Client: The target is a bacterial ChrR-like cupin domain-containing protein.

Target sequence: MNEAIQRQTAEMPWRAFPDAPGVSYKTLRKHEGGGLSLLLRFAPGASYHPHRHPGGEEYFVLEGELDDLGRAWAKGSYLWHPPGSVHRPSSRAGAVVLVILPQAVELLAGGAGYDA

Starting nanobody, numbered sequentially: EVQLVESGGGVVQPGRSLRLSCAASGFTISDYRMHWVRQAPGKGLEWIGWINHLFIIKYNPSLKSLVTISRDDSTNTLYLQMNSLRAEDTAIYYCARSDPDKDRYEIDYWGKGTLVTVSS

Consultant: All the structures and binding effects discussed here are computed predictions, not measurements.

Client: What does L54V do in the binder's CDR2?

Consultant: L54 rests against the target's F17, Y25 and L36. Valine there is predicted to destabilize the complex relative to the starting design, which remains our baseline. No reliable binding arrangement emerges. Valine is shorter and branches closer to the backbone, so it probably cannot fill this hydrophobic patch as leucine does.

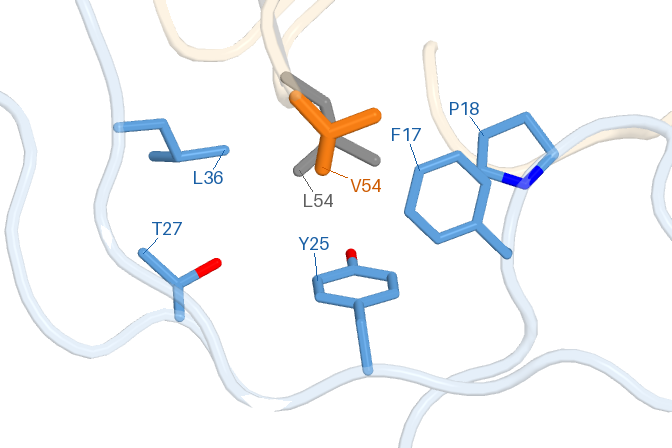
L54V is shown with the old side chain in gray, the new one in orange, and target residues including F17, Y25 and L36 in blue. Only one of the repeated predictions is pictured each time, with dashes for its possible hydrogen bonds; the text goes by what most predictions agree on, which may be fewer bonds.

Client: What about a larger residue there, with L54F?

Consultant: This replaces the same leucine contacts, and the variant is inferior by the score. Its placement on the target is uncertain. Phenylalanine is hydrophobic too, which suggests that the patch selects for shape as well: a broad, rigid ring may not fit.

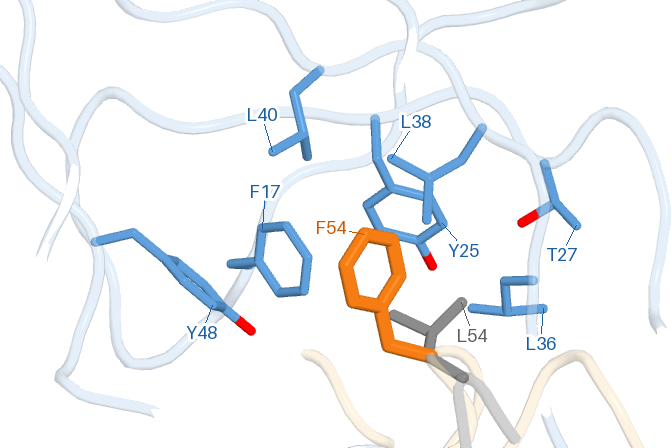
L54F is shown with target residues including F17, Y25, L36 and L38.

Client: How does the neighboring mutation H53Y fare?

Consultant: The binder's H53 forms a hydrogen bond with target Y25. The predicted effect of tyrosine is negative. There is no dependable pose to inspect, but the longer side chain may carry its polar group past Y25 or crowd the surrounding surface.

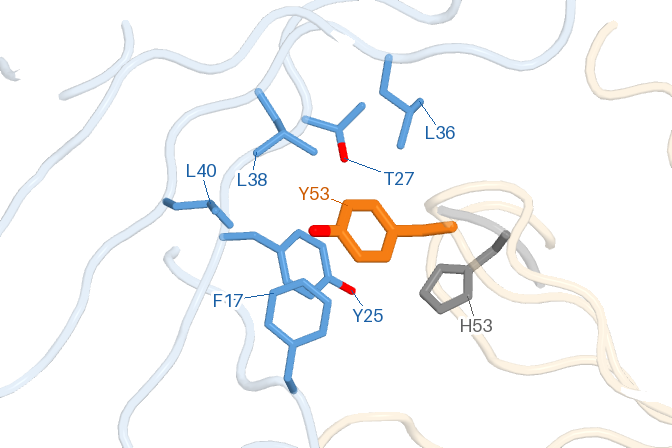
H53Y is shown near target F17, Y25, T27 and L36.

Client: What happens with L54W/D101W?

Consultant: L54 sits on the target's hydrophobic patch, while D101 in CDR3 only grazes target P18. The pair is predicted to diminish binding, and the variant finds no convincing pose. Excess bulk at 54 would agree with the phenylalanine result, although the two mutations cannot be separated here.

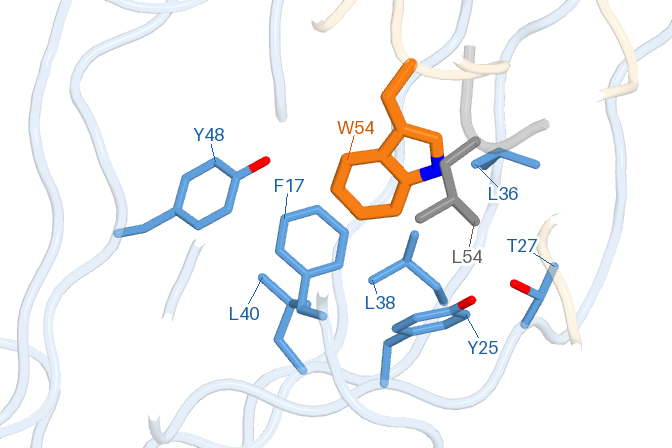
L54W is shown with target residues including F17, Y25, L36 and Y48.

Client: And D103W/R104P, both in CDR3?

Consultant: D103 lightly brushes target P18 and A112, and R104 only just reaches A112. Together the mutations are predicted to stabilize the complex, so this variant becomes the baseline. W103 now lies against P18 and A112, and binder Y105 also gains contact with A112, while P104 makes no lasting contact. Tryptophan plausibly covers these small nonpolar residues better than aspartate, and proline may restrain the loop, but neither can take the credit alone.

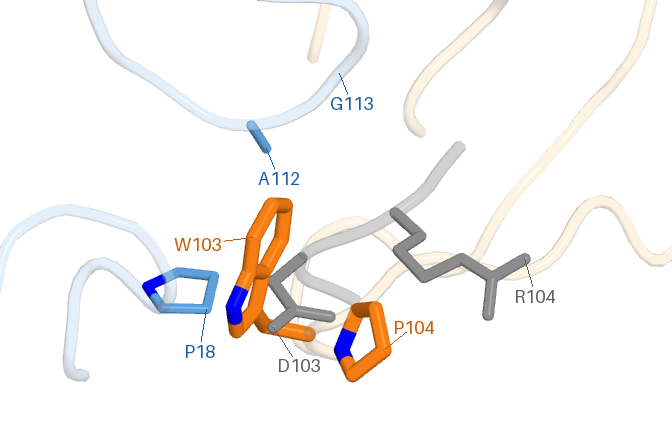
D103W/R104P is shown beside target P18, A112 and G113.

Client: From that baseline, what does D31K/H53E do?

Consultant: D31 in CDR1 makes a salt bridge with target K30, and H53 bonds to target Y25. The predicted effect is about neutral, and the pair is not kept. E53 preserves the hydrogen bond, but K31 has no stable partner, and binder S30 loses its backbone bond to K30. Other contacts shift both ways, with binder W47 gaining target A112 and binder W50 gaining target Y114. The salt bridge seems either dispensable or compensated.

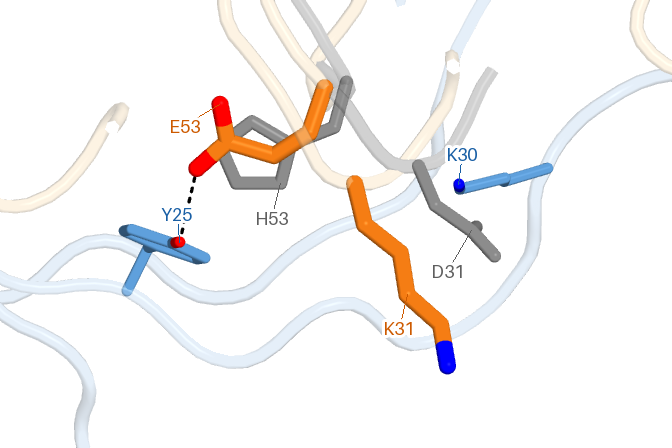
D31K/H53E is shown with target Y25 and K30.

Client: How does R33N/Y59R compare?

Consultant: R33 in CDR1 hardly reaches target A112, and Y59 in CDR2 leans on target E106. The variant is roughly level by the score, so the baseline stands. R59 forms a salt bridge with E106, but binder K64 loses its own bridge to that residue, and R59 sits near the target's positively charged R52. Trading one bridge for another beside a like charge probably yields little.

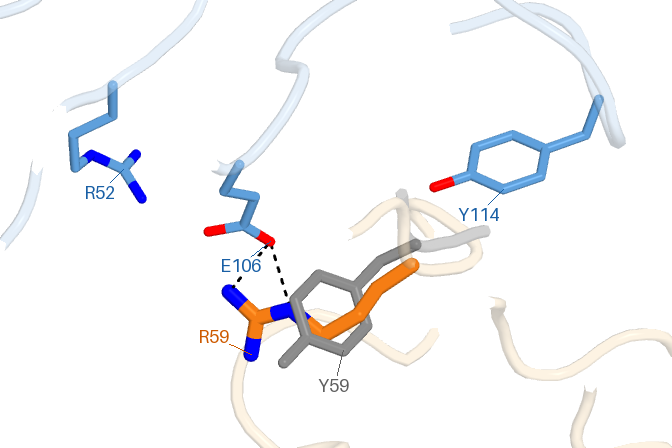
Y59R is shown with target R52, E106 and Y114.

Client: What is the prediction for Y105P?

Consultant: In the baseline, Y105 of CDR3 touches target A112 and G113. Proline is predicted to boost binding and is carried forward. P105 contacts target A112 and Y114. A less bulky side chain may let CDR3 settle more comfortably against this target loop, though the small change in contacts does not establish the cause.

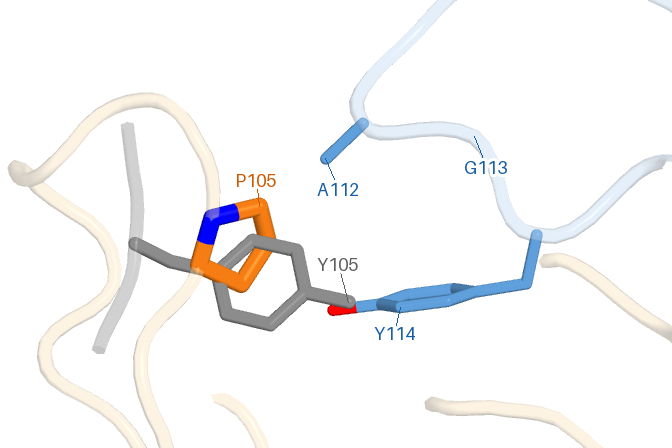
Y105P is shown against target A112, G113 and Y114.

Client: What about L54Y/P100A?

Consultant: L54 still meets target F17, Y25 and L36, while P100 in CDR3 skims target P18. The predicted effect is strongly negative, and no trustworthy pose remains. An aromatic ring at 54 again looks like a poor fit, but losing the proline could also loosen CDR3, so either mutation may contribute.

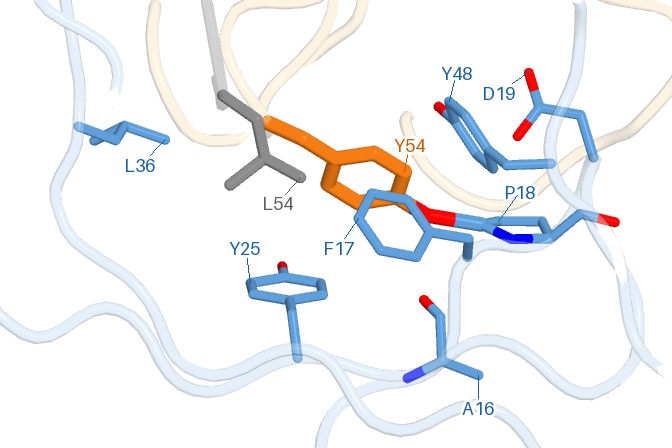
L54Y is shown with target residues including F17, P18, Y25 and L36.

Client: How does the binder respond to F55L?

Consultant: F55 in CDR2 lies against target K30, G34, G35 and A104, and its backbone hydrogen-bonds to that of target V105. Predicted binding is essentially unchanged, and F55 stays. Leucine retains everything except the K30 contact, so nonpolar coverage and backbone pairing seem to matter more than the aromatic ring.

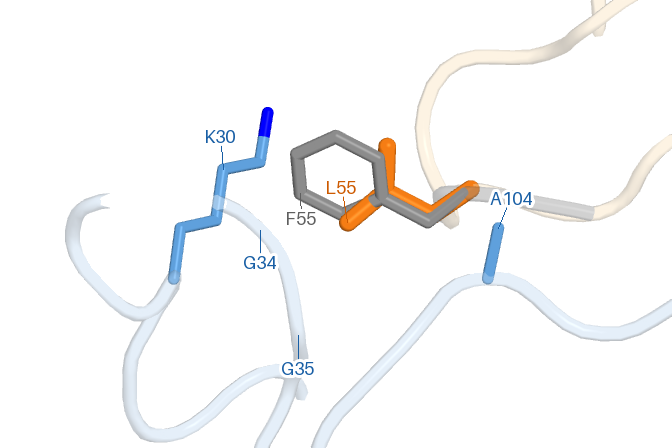
F55L is shown with target K30, G34, G35 and A104.

Client: What if position 54 carries a charge, as in L54D?

Consultant: Aspartate replaces the leucine that covers target F17, Y25 and L36, and it is predicted to destabilize the complex. The binder adopts a different pose, in which D54 has no consistent target contact. Burying a carboxylate in a hydrophobic patch is costly, which likely explains the shift.

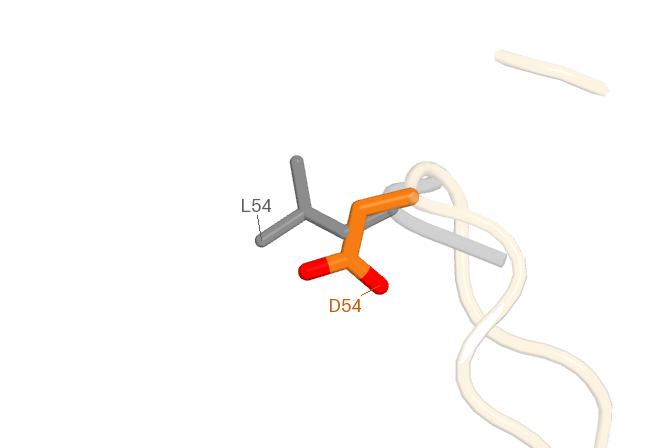
L54D is shown with the old binder laid onto the new pose and no target residue close enough to draw.

Client: What does S30T/I57M do?

Consultant: S30 in CDR1 bonds through its backbone to target K30. I57 in CDR2 touches target A104 and forms backbone hydrogen bonds with target V105 and L107, as neighboring strands do in a sheet. The variant about ties the baseline by the score and is not adopted. All those contacts persist, presumably because threonine stays small and polar and methionine stays hydrophobic.

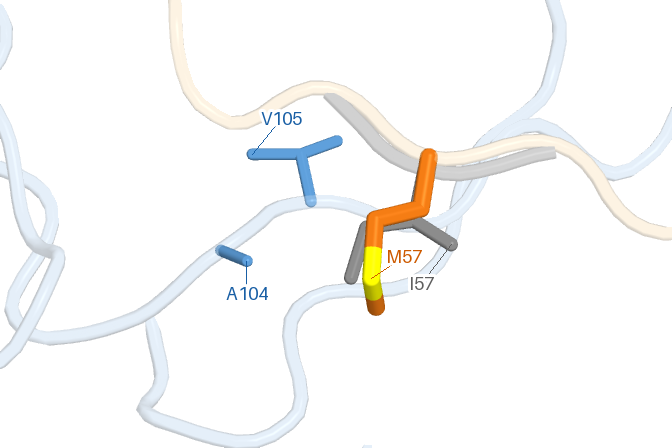
I57M is shown beside target A104 and V105.

Client: Back in CDR3, how does W103L fare?

Consultant: W103 now spans target P18, D19, G111 and A112. The predicted effect is close to neutral, so tryptophan remains. Leucine keeps only P18 and D19, while binder I107 picks up target Y114. A smaller hydrophobic side chain appears sufficient, perhaps helped by that added contact.

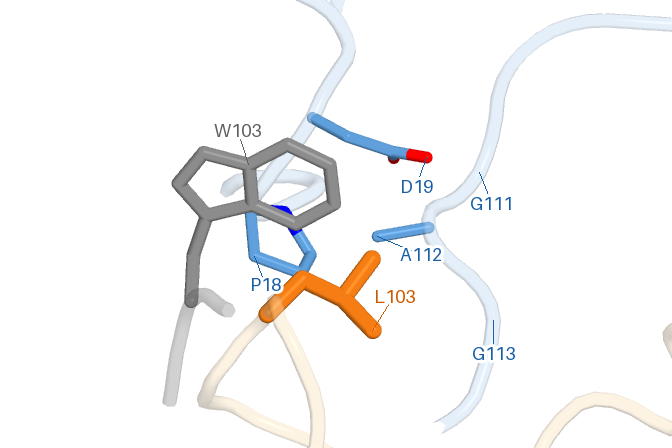
W103L is shown with target residues including P18, D19, G111 and A112.

Client: And P105M?

Consultant: The binder's P105 sits against target A112 and Y114. Methionine is predicted to leave the complex about as stable, and the baseline keeps proline. M105 contacts only A112. This suggests that the earlier gain owes more to removing tyrosine than to proline's rigidity or its contact with Y114.

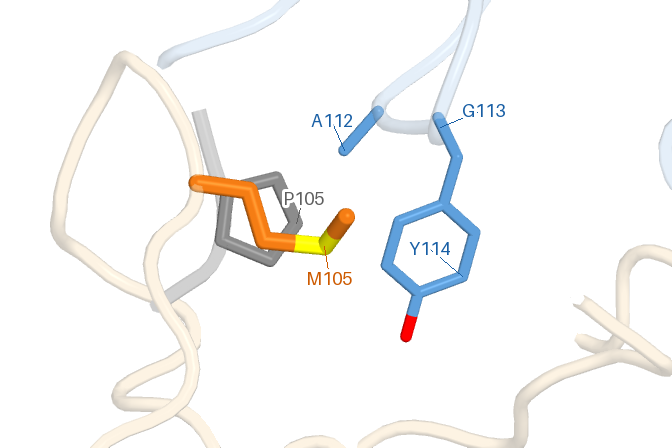
P105M is shown beside target A112, G113 and Y114.

Client: What happens with K58W in CDR2?

Consultant: K58 lies along target L107 and donates a hydrogen bond to the backbone of target G110. Tryptophan is predicted to boost binding greatly, making this the new baseline. W58 spreads across target L107, L108, A109, G111 and A112, and the binder's I107 and framework W110 both gain contact with target Y114. The broad ring probably buries enough of this largely nonpolar stretch to outweigh the losses: binder W50 leaves target L107, and binder Y59 and K64 both let go of target E106.

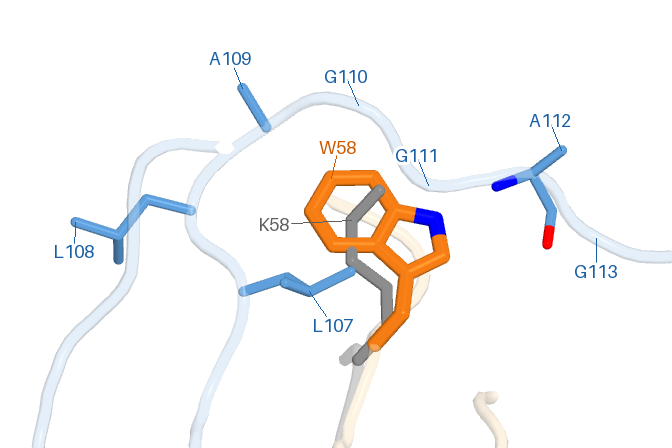
K58W is shown along target residues L107 through G113.

Client: How does I57D/I107L compare with that?

Consultant: The binder's I57 touches target A104 and pairs with the target strand, while its I107 in CDR3 meets target Y114. The variant is far inferior by the score, with no well-defined pose. Aspartate is charged and favors strands poorly, so it may disrupt the pairing, but this variant alone cannot exclude a role for I107L.

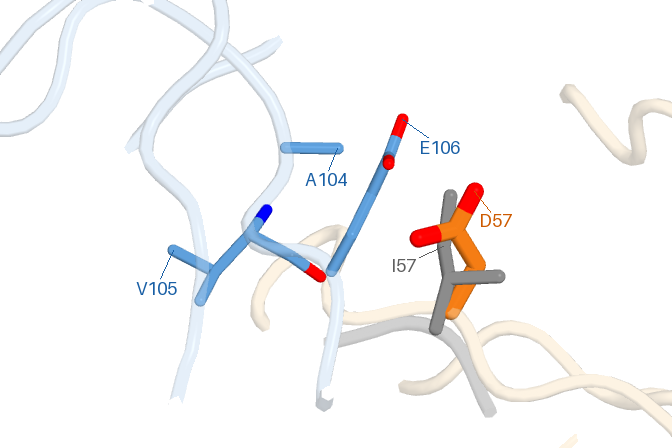
I57D is shown near target A104, V105 and E106, with the variant laid onto the earlier design's pose.

Client: What about W58R?

Consultant: W58 covers target L107, L108, A109, G111 and A112. Arginine is predicted to diminish binding sharply, so tryptophan stays. R58 behaves much like the earlier lysine, touching L107 and bonding to the backbone of target G110. Binder Y59 and K64 regain target E106, while framework V37 loses target Y114. Broad ring packing thus appears more valuable here than the restored polar interactions.

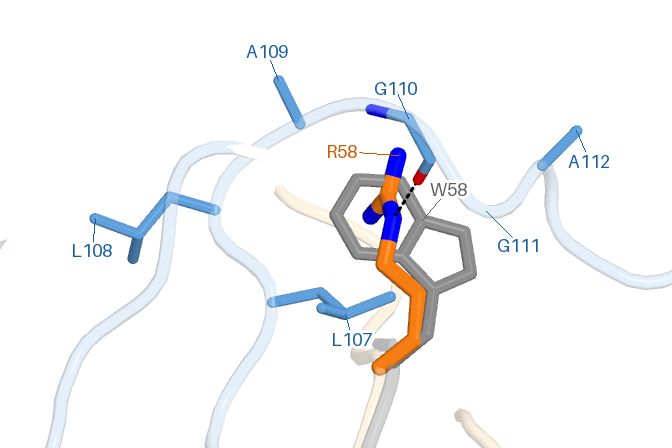
W58R is shown along target residues L107 through A112.

Client: What does I57N do on its own?

Consultant: It replaces the isoleucine that contacts target A104 and pairs with target V105 and L107. The predicted effect is strongly negative, and the binder cannot be placed with confidence. Since methionine is tolerated, the pairing probably needs a hydrophobic side chain comfortable in a strand, even though the hydrogen bonds belong to the backbone.

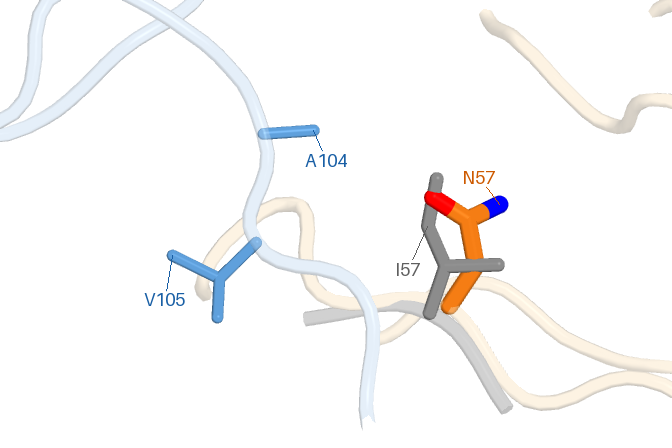
I57N is shown near target A104 and V105, with the variant laid onto the earlier design's pose.

Client: Which variant ranks highest overall?

Consultant: The one carrying K58W/D103W/R104P/Y105P. It is far superior to the starting design by the score, and its interface is predicted with confidence.

Its sequence is: EVQLVESGGGVVQPGRSLRLSCAASGFTISDYRMHWVRQAPGKGLEWIGWINHLFIIWYNPSLKSLVTISRDDSTNTLYLQMNSLRAEDTAIYYCARSDPDKWPPEIDYWGKGTLVTVSS

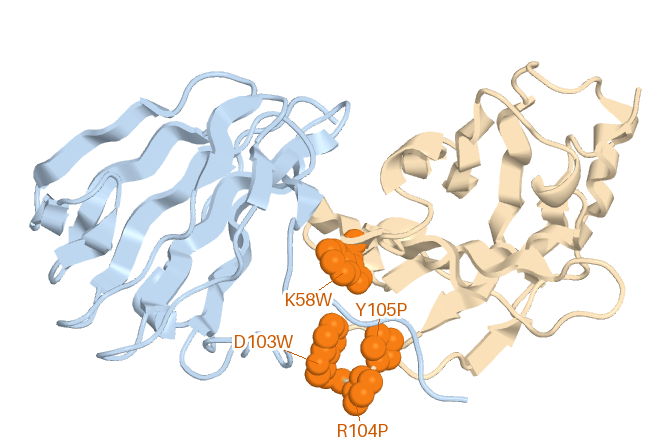
The whole final complex is shown with the target in pale blue, the binder in pale orange, and side chains that differ from the start as orange spheres.

Client: So what does this target want from a binder?

Consultant: The predictions favor a CDR2 that pairs its backbone with target V105 and L107 and supports that pairing with well-fitted hydrophobic side chains. In the binder, that means leucine at 54, phenylalanine or leucine at 55, isoleucine or methionine at 57, and tryptophan at 58. Position 53 seems to want a hydrogen-bond partner for target Y25, such as histidine or glutamate.

In CDR3, they favor tryptophan or leucine at 103 against target P18 and D19, alongside proline at 104, and proline or methionine at 105. Target Y114 is gathered in by the binder's V37, W47, P105, I107 and W110. Rearranging charges near target K30 and E106 brings no clear predicted gain. The binder residues to avoid are tyrosine at 53, smaller, aromatic or acidic replacements at 54, short polar side chains at 57, and lysine or arginine in place of tryptophan at 58.